# Changing a minibinder against a glycerol-3-phosphate responsive antiterminator

The target is the glycerol-3-phosphate responsive antiterminator from Clostridia.

Target sequence: MSLKSILNRLEDFPVIAASREKEALARAGEADAGIVFALGGDVLELAGQVRRLQEAGKKVFVHIDLVDGVSRNPAGVRLIARHIRPDGLITTRSPLIRVAAEEGMRTILRMFLLDSASLGSGIKMVRECRPDMVEVMPGLLPEAIAQFKAAIPQPIIAGGMIVRKDHIYAALSAGALAVSTSCEALWRE

Starting binder: MIKITEEDFIEVMKKYFKEKGIGEAIANMDDEEFEKFVRKFMEEYGIEDFDELKKFLKRVREYLK

The predicted pose of the binder on its target:
């Protein structure tokens, strides 16, 4: 799957529809967001959910760390890549980024920032594992977004706390390419 | 350039929990409930240091009270 195609979609509509609920994921297939984050679910149902979203024209990322029934290791990554076949993988576990890339998936490293030390460590981790994109959380800390933007070449997704349009504008102004949100009202223009 | 402080991270998380509607629940947890919450949070966001996360969330909890 082409990274350029994903980036073009985010330039067109910079909101990612994110959910762990299967009914919300189905509704994401009809929303304006071109990218969907599947943030969990039962491994036995996930392939069908991903396929239906892809048939609706969406690019789908699966968060392996949150899927029930899948080990968080290289074998689990291969299972997702070969049997679920999402467009990409989200993980907080940096060693899995390389495995996912070798399986032909696009990659997002997701990070949660607790303090200035974790921000610095996060930048270092991105430089070492070289994901296609990064998701930084919480999403409403514009100076942290700006520091990542200045420090790494990867596109930045701001996640968490995005529930209003002004939150989106603040994240984009700070340098994020896009935001991810479970707030379904934001999935449409 | 304005530096990000520890209090900035705490304030953001306080607002996050309030907007999620769980701020009062977190403020009123006993110690056992709070440790379970910390572990669920740790697993959801892939944070490895339980003691560091617990210290951080304890500070957030104090601001919710």
């Amino acid at each position: 799957m082409s990274l350029k195609s994903i980036l073009n979609r985010l330039e067109d509509f910079p909101v990612i529809a994110a959910s762990r609920e299967k009914e919300a994921l189905a509704r994401a297939g009809e929303a304006d967001a071109g990218i969907v984050f599947a943030l969990g679910g039962d491994v036995l149902e996930l392939a069908g959910q991903v396929r239906r979203l892809q048939e609706a024209g969406k690019k789908v990322f699966v968060h392996i760390d949150l899927v029930d029934g899948v080990s968080r290791n290289p074998a689990g990554v291969r299972l997702i890549a070969r049997h679920i076949r999402p467009d990409g993988l989200i993980t907080t576990r940096s060693p899995l980024i390389r495995v996912a890339a070798e399986e032909g998936m696009r990659t997002i490293l997701r990070m949660f920032l607790l303090d200035s030390a974790s921000l610095g460590s996060g930048i270092k981790m991105v430089r070492e594992c070289r994901p296609d994109m990064v998701e930084v959380m919480p999403g409403l800390l514009p100076e942290a977004i700006a520091q990542f933007k200045a420090a790494i070449p990867q596109p930045i997704i701001a996640g968490g706390m995005i529930v209003r349009k002004d939150h989106i504008y603040a994240a984009l102004s700070a340098g994020a390419l896009a935001v991810s949100t479970s707030c379904e009202a934001l999935w449409r223009e | 350039m304005i530096k990000i402080t520890e209090e900035d991270f705490i304030e953001v998380m306080k607002k996050y929990f309030k907007e999620k509607g769980i701020g009062e629940a977190i403020a009123n947890m006993d110690d056992e409930e709070f440790e379970k919450f910390v572990r669920k949070f740790m697993e959801e966001y892939g944070i490895e240091d339980f003691d560091e996360l617990k210290k951080f969330l304890k500070r957030v909890r104090e601001y919710l009270k």

All structures here are computed rather than measured, as is every verdict on whether a change strengthens, weakens or preserves binding.

## Y45F

Binder Tyr45, in helix 3, rests against the target's Phe112 and Met137. Changing it to phenylalanine is predicted to be harmless but no better. The ring keeps both partners, suggesting that the hydroxyl adds little. The starting binder remains the parent sequence, the best design so far and the base for the next candidate.

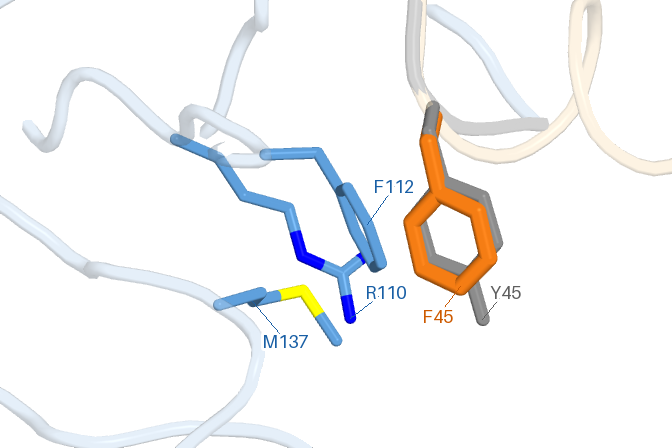
Y45F beside target Arg110, Phe112 and Met137, with the old side chain gray, the new one orange and target residues blue. Each close-up shows one of several predicted models, with close polar atoms joined by dashes; a bond that most other predictions lack is treated as absent in the text.

## M13I and F56L

Binder Met13 in helix 1 contacts target Phe112 and Pro138, while binder Phe56 in helix 4 meets target Leu114. Together the changes bring a predicted gain, and both are kept. Ile13 turns to target Met161, and Leu56 stays on Leu114. Binder Tyr16 also reaches target Val163, and binder Phe41 reaches Met161. The smaller side chains may let the nonpolar surfaces settle together, though neither change can be credited alone.

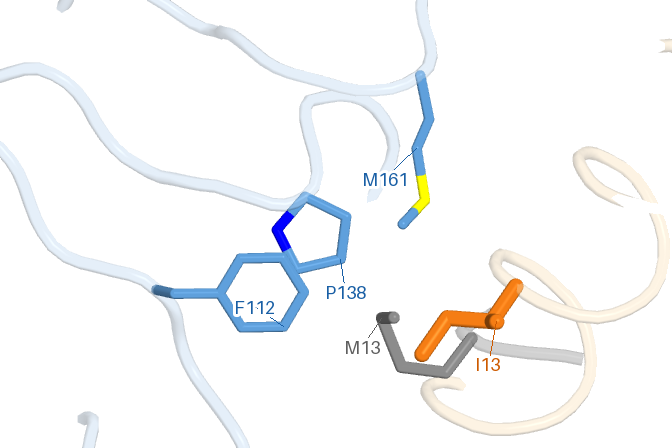
M13I with target Phe112, Pro138 and Met161.

## K15Y and E48G

Binder Lys15 in helix 1 has no lasting target contact, and the loop residue Glu48 only grazes target Arg93. This candidate is far inferior by the score and is dropped. It cannot be placed reliably on the target. The old contacts do not explain so large a loss, and either change could be responsible.

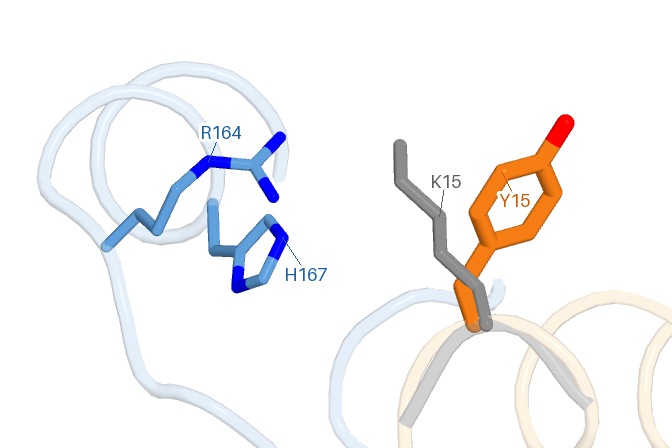
K15Y, with the variant laid onto the earlier design's pose, near target Arg164 and His167.

## E19I

In helix 1, binder Glu19 lies against target Val163 and forms a salt bridge with target Arg164. Isoleucine here is expected to hurt, so Glu19 stays. Ile19 touches Arg164 but cannot pair with its charge. Losing that attraction probably outweighs gains elsewhere, including a backbone hydrogen bond between binder Ile4 and target Ser116.

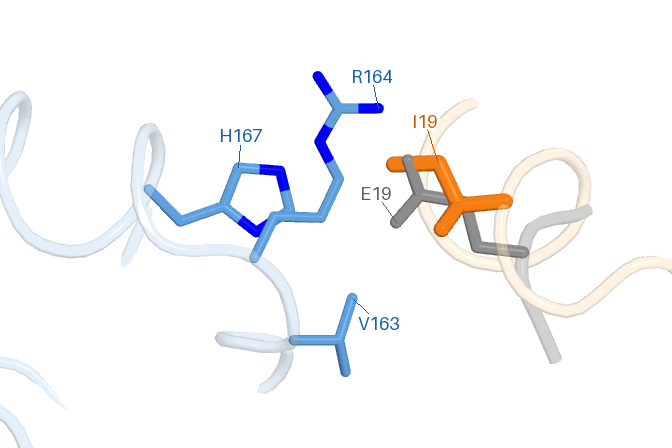
E19I with target Val163, Arg164 and His167.

## I4K

Binder Ile4, in the N-terminal loop, sits on target Glu143 and Ala144. With lysine, predicted binding is weaker, and the parent sequence stands. Lys4 merely brushes Glu143 despite their opposite charges, and the Ala144 contact is gone. The site seems to need compact nonpolar packing more than a complementary charge.

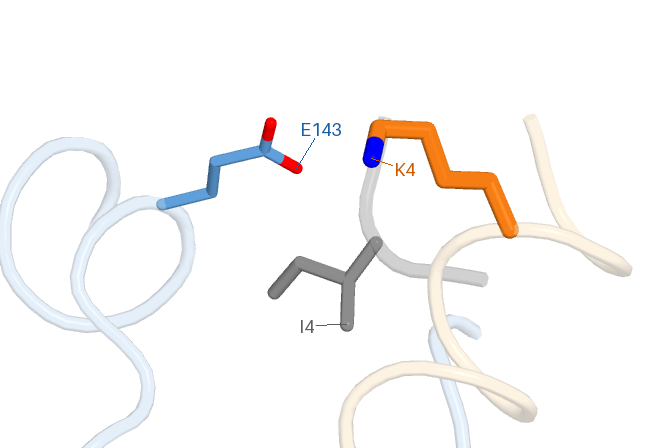
I4K near target Glu143, with the old binder laid onto the new pose.

## E19T

This candidate puts threonine in place of binder Glu19, the partner of target Val163 and Arg164. The result is a predicted loss, and it is set aside. No dependable binding arrangement emerges. Threonine is polar but, like isoleucine, uncharged and branched near the backbone, so both results point to the value of a long acidic side chain.

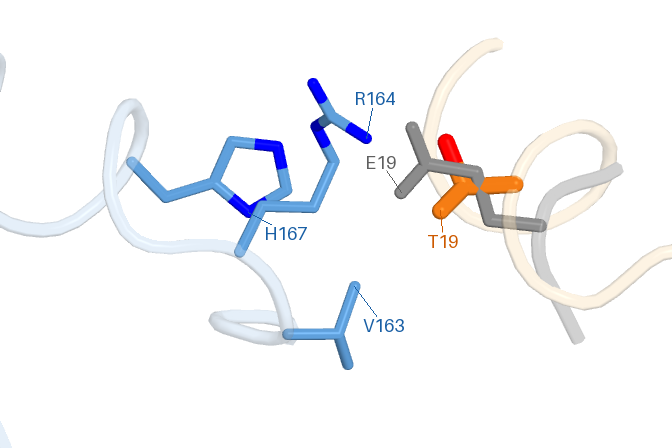
E19T with target Val163, Arg164 and His167.

## Y45W

Binder Tyr45 now touches target Met161 as well as Phe112 and Met137. Enlarging it to tryptophan is predicted to be harmful, and tyrosine is retained. Trp45 keeps those partners and adds target Gly160, so the contacts alone do not explain the loss. The double ring may be too bulky for a space that suits tyrosine or phenylalanine.

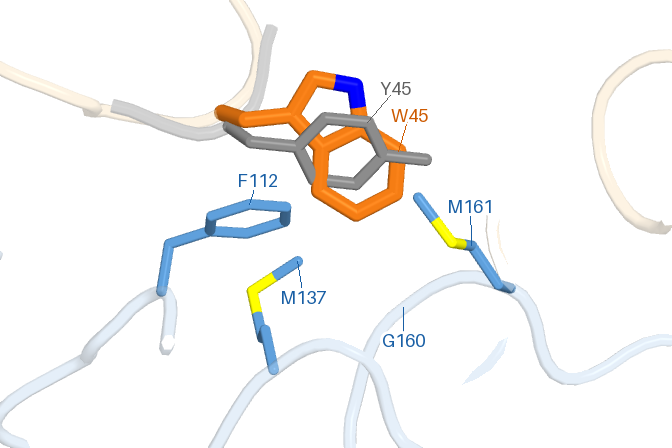
Y45W with target Phe112, Met137, Gly160 and Met161.

## D8L

Binder Asp8 in helix 1 makes only glancing contact with target Leu141. The leucine candidate is inferior by the score and goes no further. Its position on the target is uncertain. Pairing two leucines might look attractive, and the faint original contact does not reveal why it fares worse.

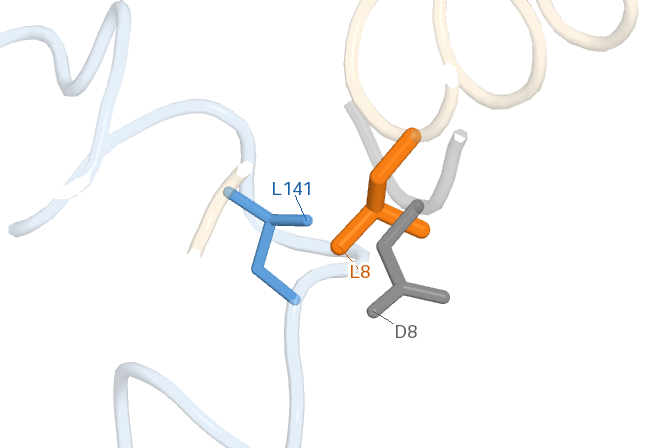
D8L beside target Leu141.

## I2G

Near the N-terminus, binder Ile2 leans on target Glu143 and makes a backbone hydrogen bond to target Gln147. Removing its side chain is expected to help, and Gly2 joins the parent sequence. The backbone now bonds to Glu143, while binder Met1 reaches target Ala146 and binder Phe9 reaches target Ser116. Less bulk may let this end of the chain lie more comfortably.

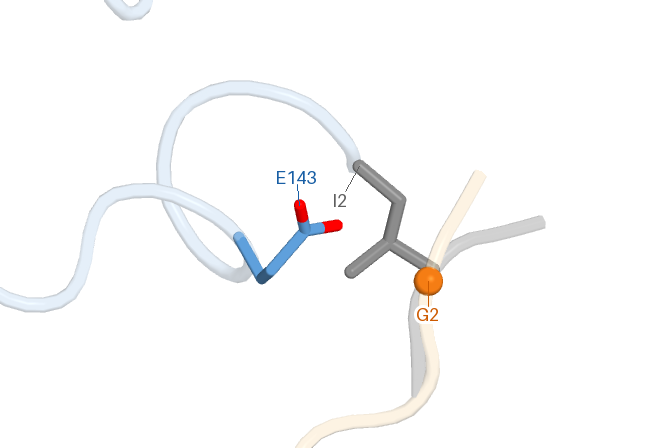
I2G beside target Glu143.

## E43R and E52K

Binder Glu43 in helix 3 has a backbone hydrogen bond to target Arg20. Binder Glu52 in helix 4 lies close to target Asp115, another negative charge. Predicted binding is stronger with the two changes, and both carry forward.

Arg43 just skims target Leu66, whereas Lys52 lies along target Leu114 and Asp115 and forms a salt bridge with the latter. Binder Ile47 also gains Leu114, although the recent Ala146 and Ser116 contacts lapse, as does that of binder Tyr45 with target Met161. Turning repulsion into attraction is a plausible cause, but E52K is not tested alone.

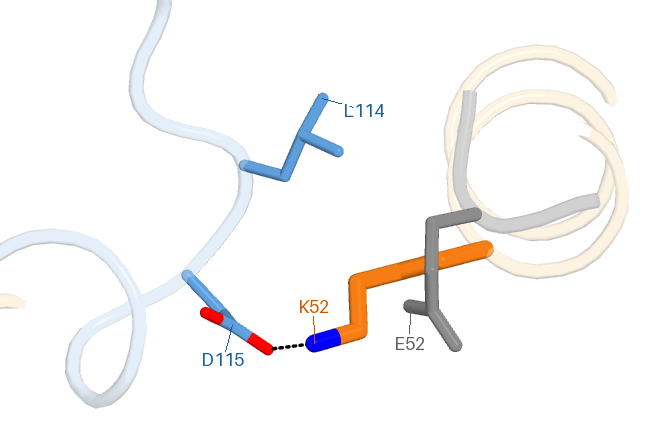
E52K with target Leu114 and Asp115.

## F9I

Binder Phe9 in helix 1 nestles among target Leu113, Leu114, Asp115 and Leu141. Isoleucine is superior by the score and is adopted. It holds the same partners, and binder Tyr45 regains target Met161. Binder Lys52 loses its packing against Asp115 but keeps the salt bridge. A compact branched side chain may fit this leucine-rich patch better than a flat ring.

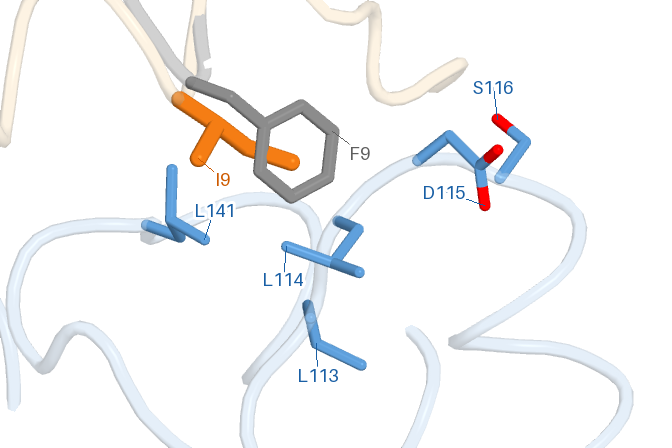
F9I with target Leu113, Leu114, Asp115, Ser116 and Leu141.

## K20N and Y45V

Binder Lys20 in helix 1 makes no consistent target contact, while binder Tyr45 spans target Phe112, Met137 and Met161. The pair produces a large predicted loss and is discarded. Asn20 also stays clear of the target, Val45 falls short of Met161, and binder Glu19 loses target Val163. Valine may underfill the space that a single ring occupies, though K20N could share the blame.

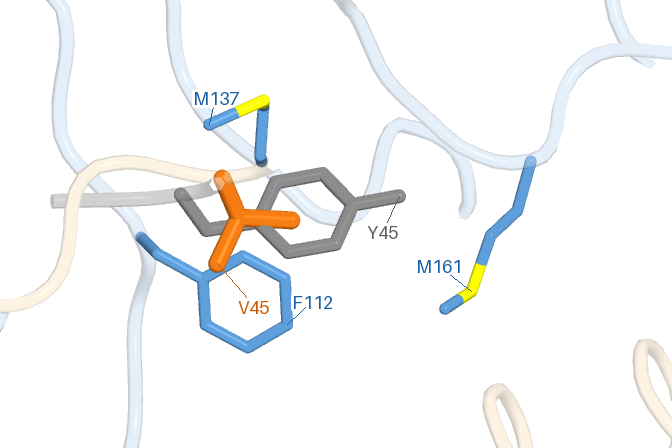
Y45V with target Phe112, Met137 and Met161.

## I47F

In the loop after helix 3, binder Ile47 touches target Phe112 and Leu114. Phenylalanine is expected to hurt, leaving the parent sequence unchanged. Phe47 keeps only Leu114, and binder Lys52 loses its salt bridge to target Asp115. The ring may displace the loop, at a cost not repaid by new polar links from binder Glu44 to target Arg20 and binder Glu48 to target Arg72.

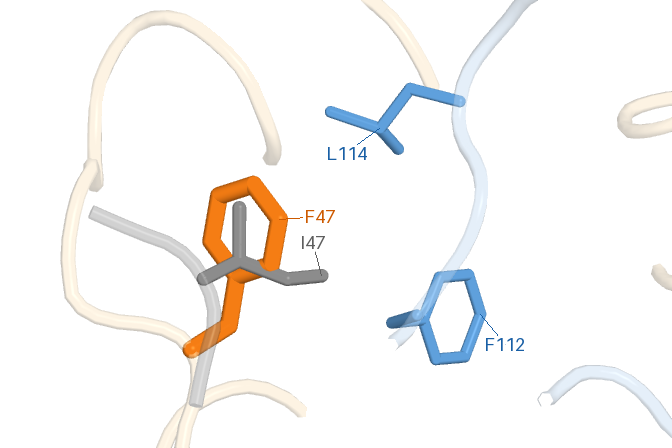
I47F with target Phe112 and Leu114.

## G2A

In the current parent sequence, the backbone of binder Gly2 hydrogen-bonds to target Gln147. Alanine leaves predicted binding about the same, so glycine stays. The bond survives, suggesting that the earlier gain came from shedding isoleucine's bulk rather than from flexibility unique to glycine.

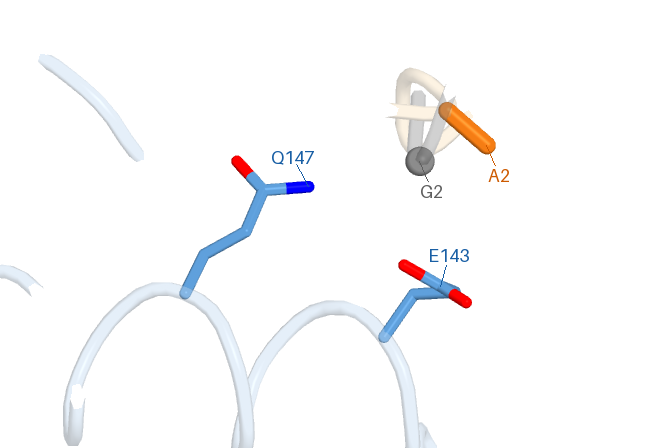
G2A with target Glu143 and Gln147.

## G46V

The binder's loop residue Gly46 scarcely reaches target Thr92. Valine gives a predicted gain and enters the parent sequence. Its side chain meets target Asp65, Leu66 and Thr92, probably filling space that glycine left empty and extending the nonpolar contact beside binder Tyr45.

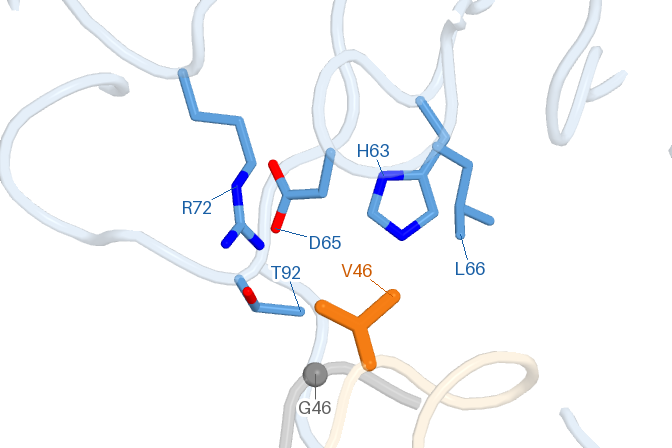
G46V with target His63, Asp65, Leu66, Arg72 and Thr92.

## I4V and I47V

Binder Ile4 now contacts target Ser116, Leu119, Glu143 and Ala144, and binder Ile47 contacts target Phe112 and Leu114. Shortening both to valine is predicted to be harmless, but without a gain neither is kept. Val4 loses Ser116, Val47 holds both partners, and binder Ile9 picks up target Pro138. Valine seems to preserve enough of the branched, nonpolar shape.

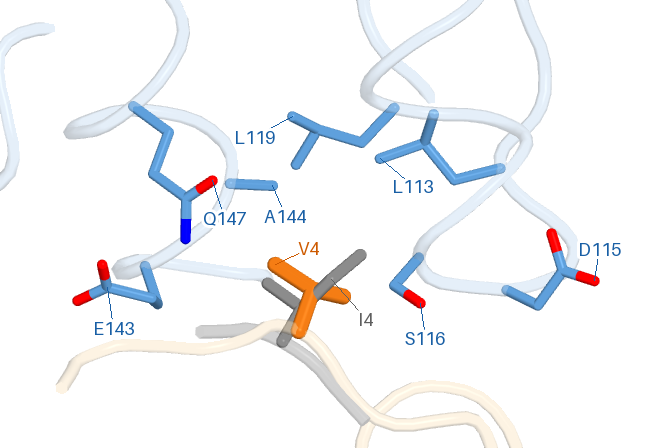
I4V, from the paired change, with target Leu113, Asp115, Ser116, Leu119, Glu143, Ala144 and Gln147.

## I4V

Here only binder Ile4 changes, amid the same target neighbors: Ser116, Leu119, Glu143 and Ala144. The candidate is level with the parent sequence by the score, and isoleucine remains. Val4 gives up Ser116 and Leu119 but holds Glu143 and Ala144. Since lysine loosened those retained contacts and fared worse, they may be the ones that matter most.

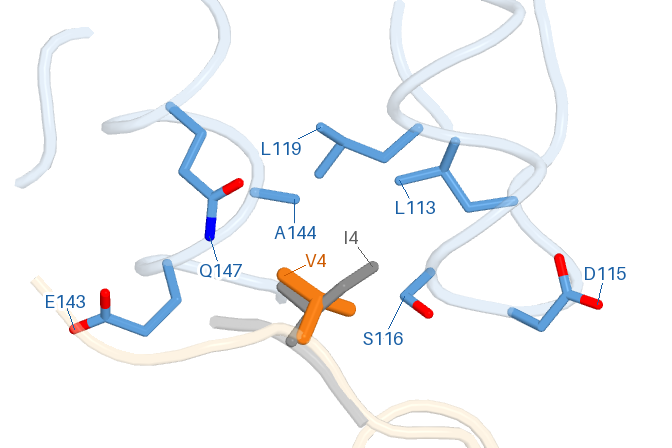
I4V alone with target Leu113, Asp115, Ser116, Leu119, Glu143, Ala144 and Gln147.

## V12M and V46Y

Binder Val12 in helix 1 rests on target Pro138 and Leu141, and binder Val46 on target Asp65, Leu66 and Thr92. Enlarging both is predicted to be harmful, and the valines stay.

Met12 adds target Leu140 and Met161, and Tyr46 adds a hydrogen bond to target Arg72. However, binder Ile4 trades target Glu143 for Leu141, binder Ile9 loses Leu141, and binder Asp8 ends up near the like charge of Glu143. The extra bulk may disturb the existing fit, though the two effects cannot be separated.

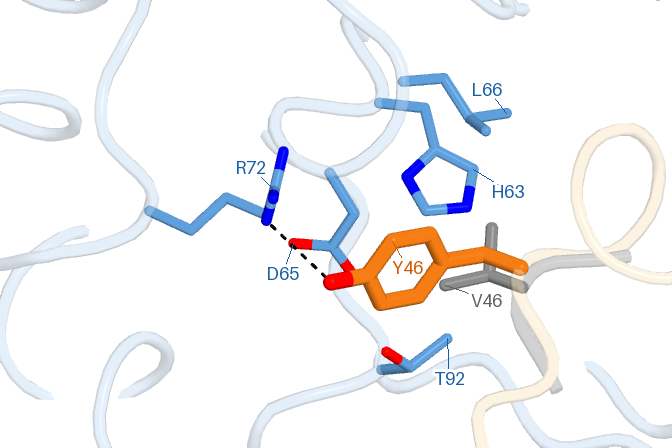
V46Y with target His63, Asp65, Leu66, Arg72 and Thr92.

## The resulting design

The best design carries I2G, F9I, M13I, E43R, G46V, E52K and F56L. It is far superior to the starting binder by the score, and its interface is modelled with confidence.

Final binder: MGKITEEDIIEVIKKYFKEKGIGEAIANMDDEEFEKFVRKFMREYVIEDFDKLKKLLKRVREYLK

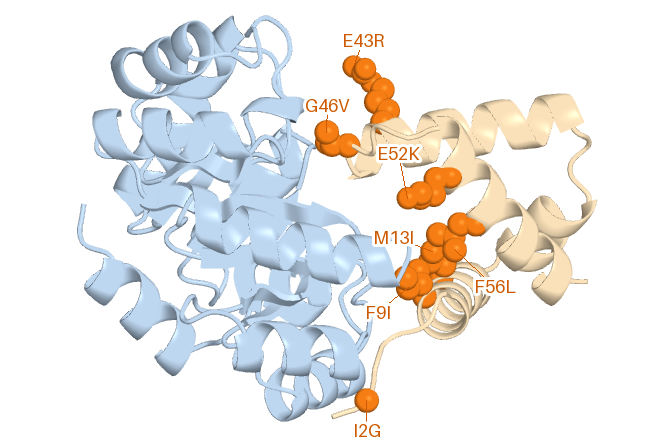
The whole final complex, with the target pale blue, the binder pale orange and side chains that differ from the start as orange spheres.

## What this target wants from a binder

The predictions favor a mostly nonpolar interface with moderately sized side chains. Binder Ile9, Val12, Ile13 and Tyr16 cover the target surface from Leu113 and Leu114 through Pro138 and Leu141 to Met161 and Val163. Binder Phe41 and Tyr45 lie on target Phe112 and Met161, with position 45 best served by a single aromatic ring. Binder Ile47 and Leu56 meet target Leu114. Isoleucine or valine suits positions 4 and 47, valine suits 46, and position 2 does best with a tiny residue that bonds through its backbone.

Around this core, the predictions favor an acid at binder position 19 for target Arg164 and, less certainly, a base at 52 for target Asp115.

They disfavor lysine at binder position 4, leucine at 8, an uncharged branched residue at 19, tryptophan at 45 and phenylalanine at 47. The pairs K15Y with E48G, K20N with Y45V, and V12M with V46Y also fare worse. On this target, touching more residues does not by itself bring stronger predicted binding.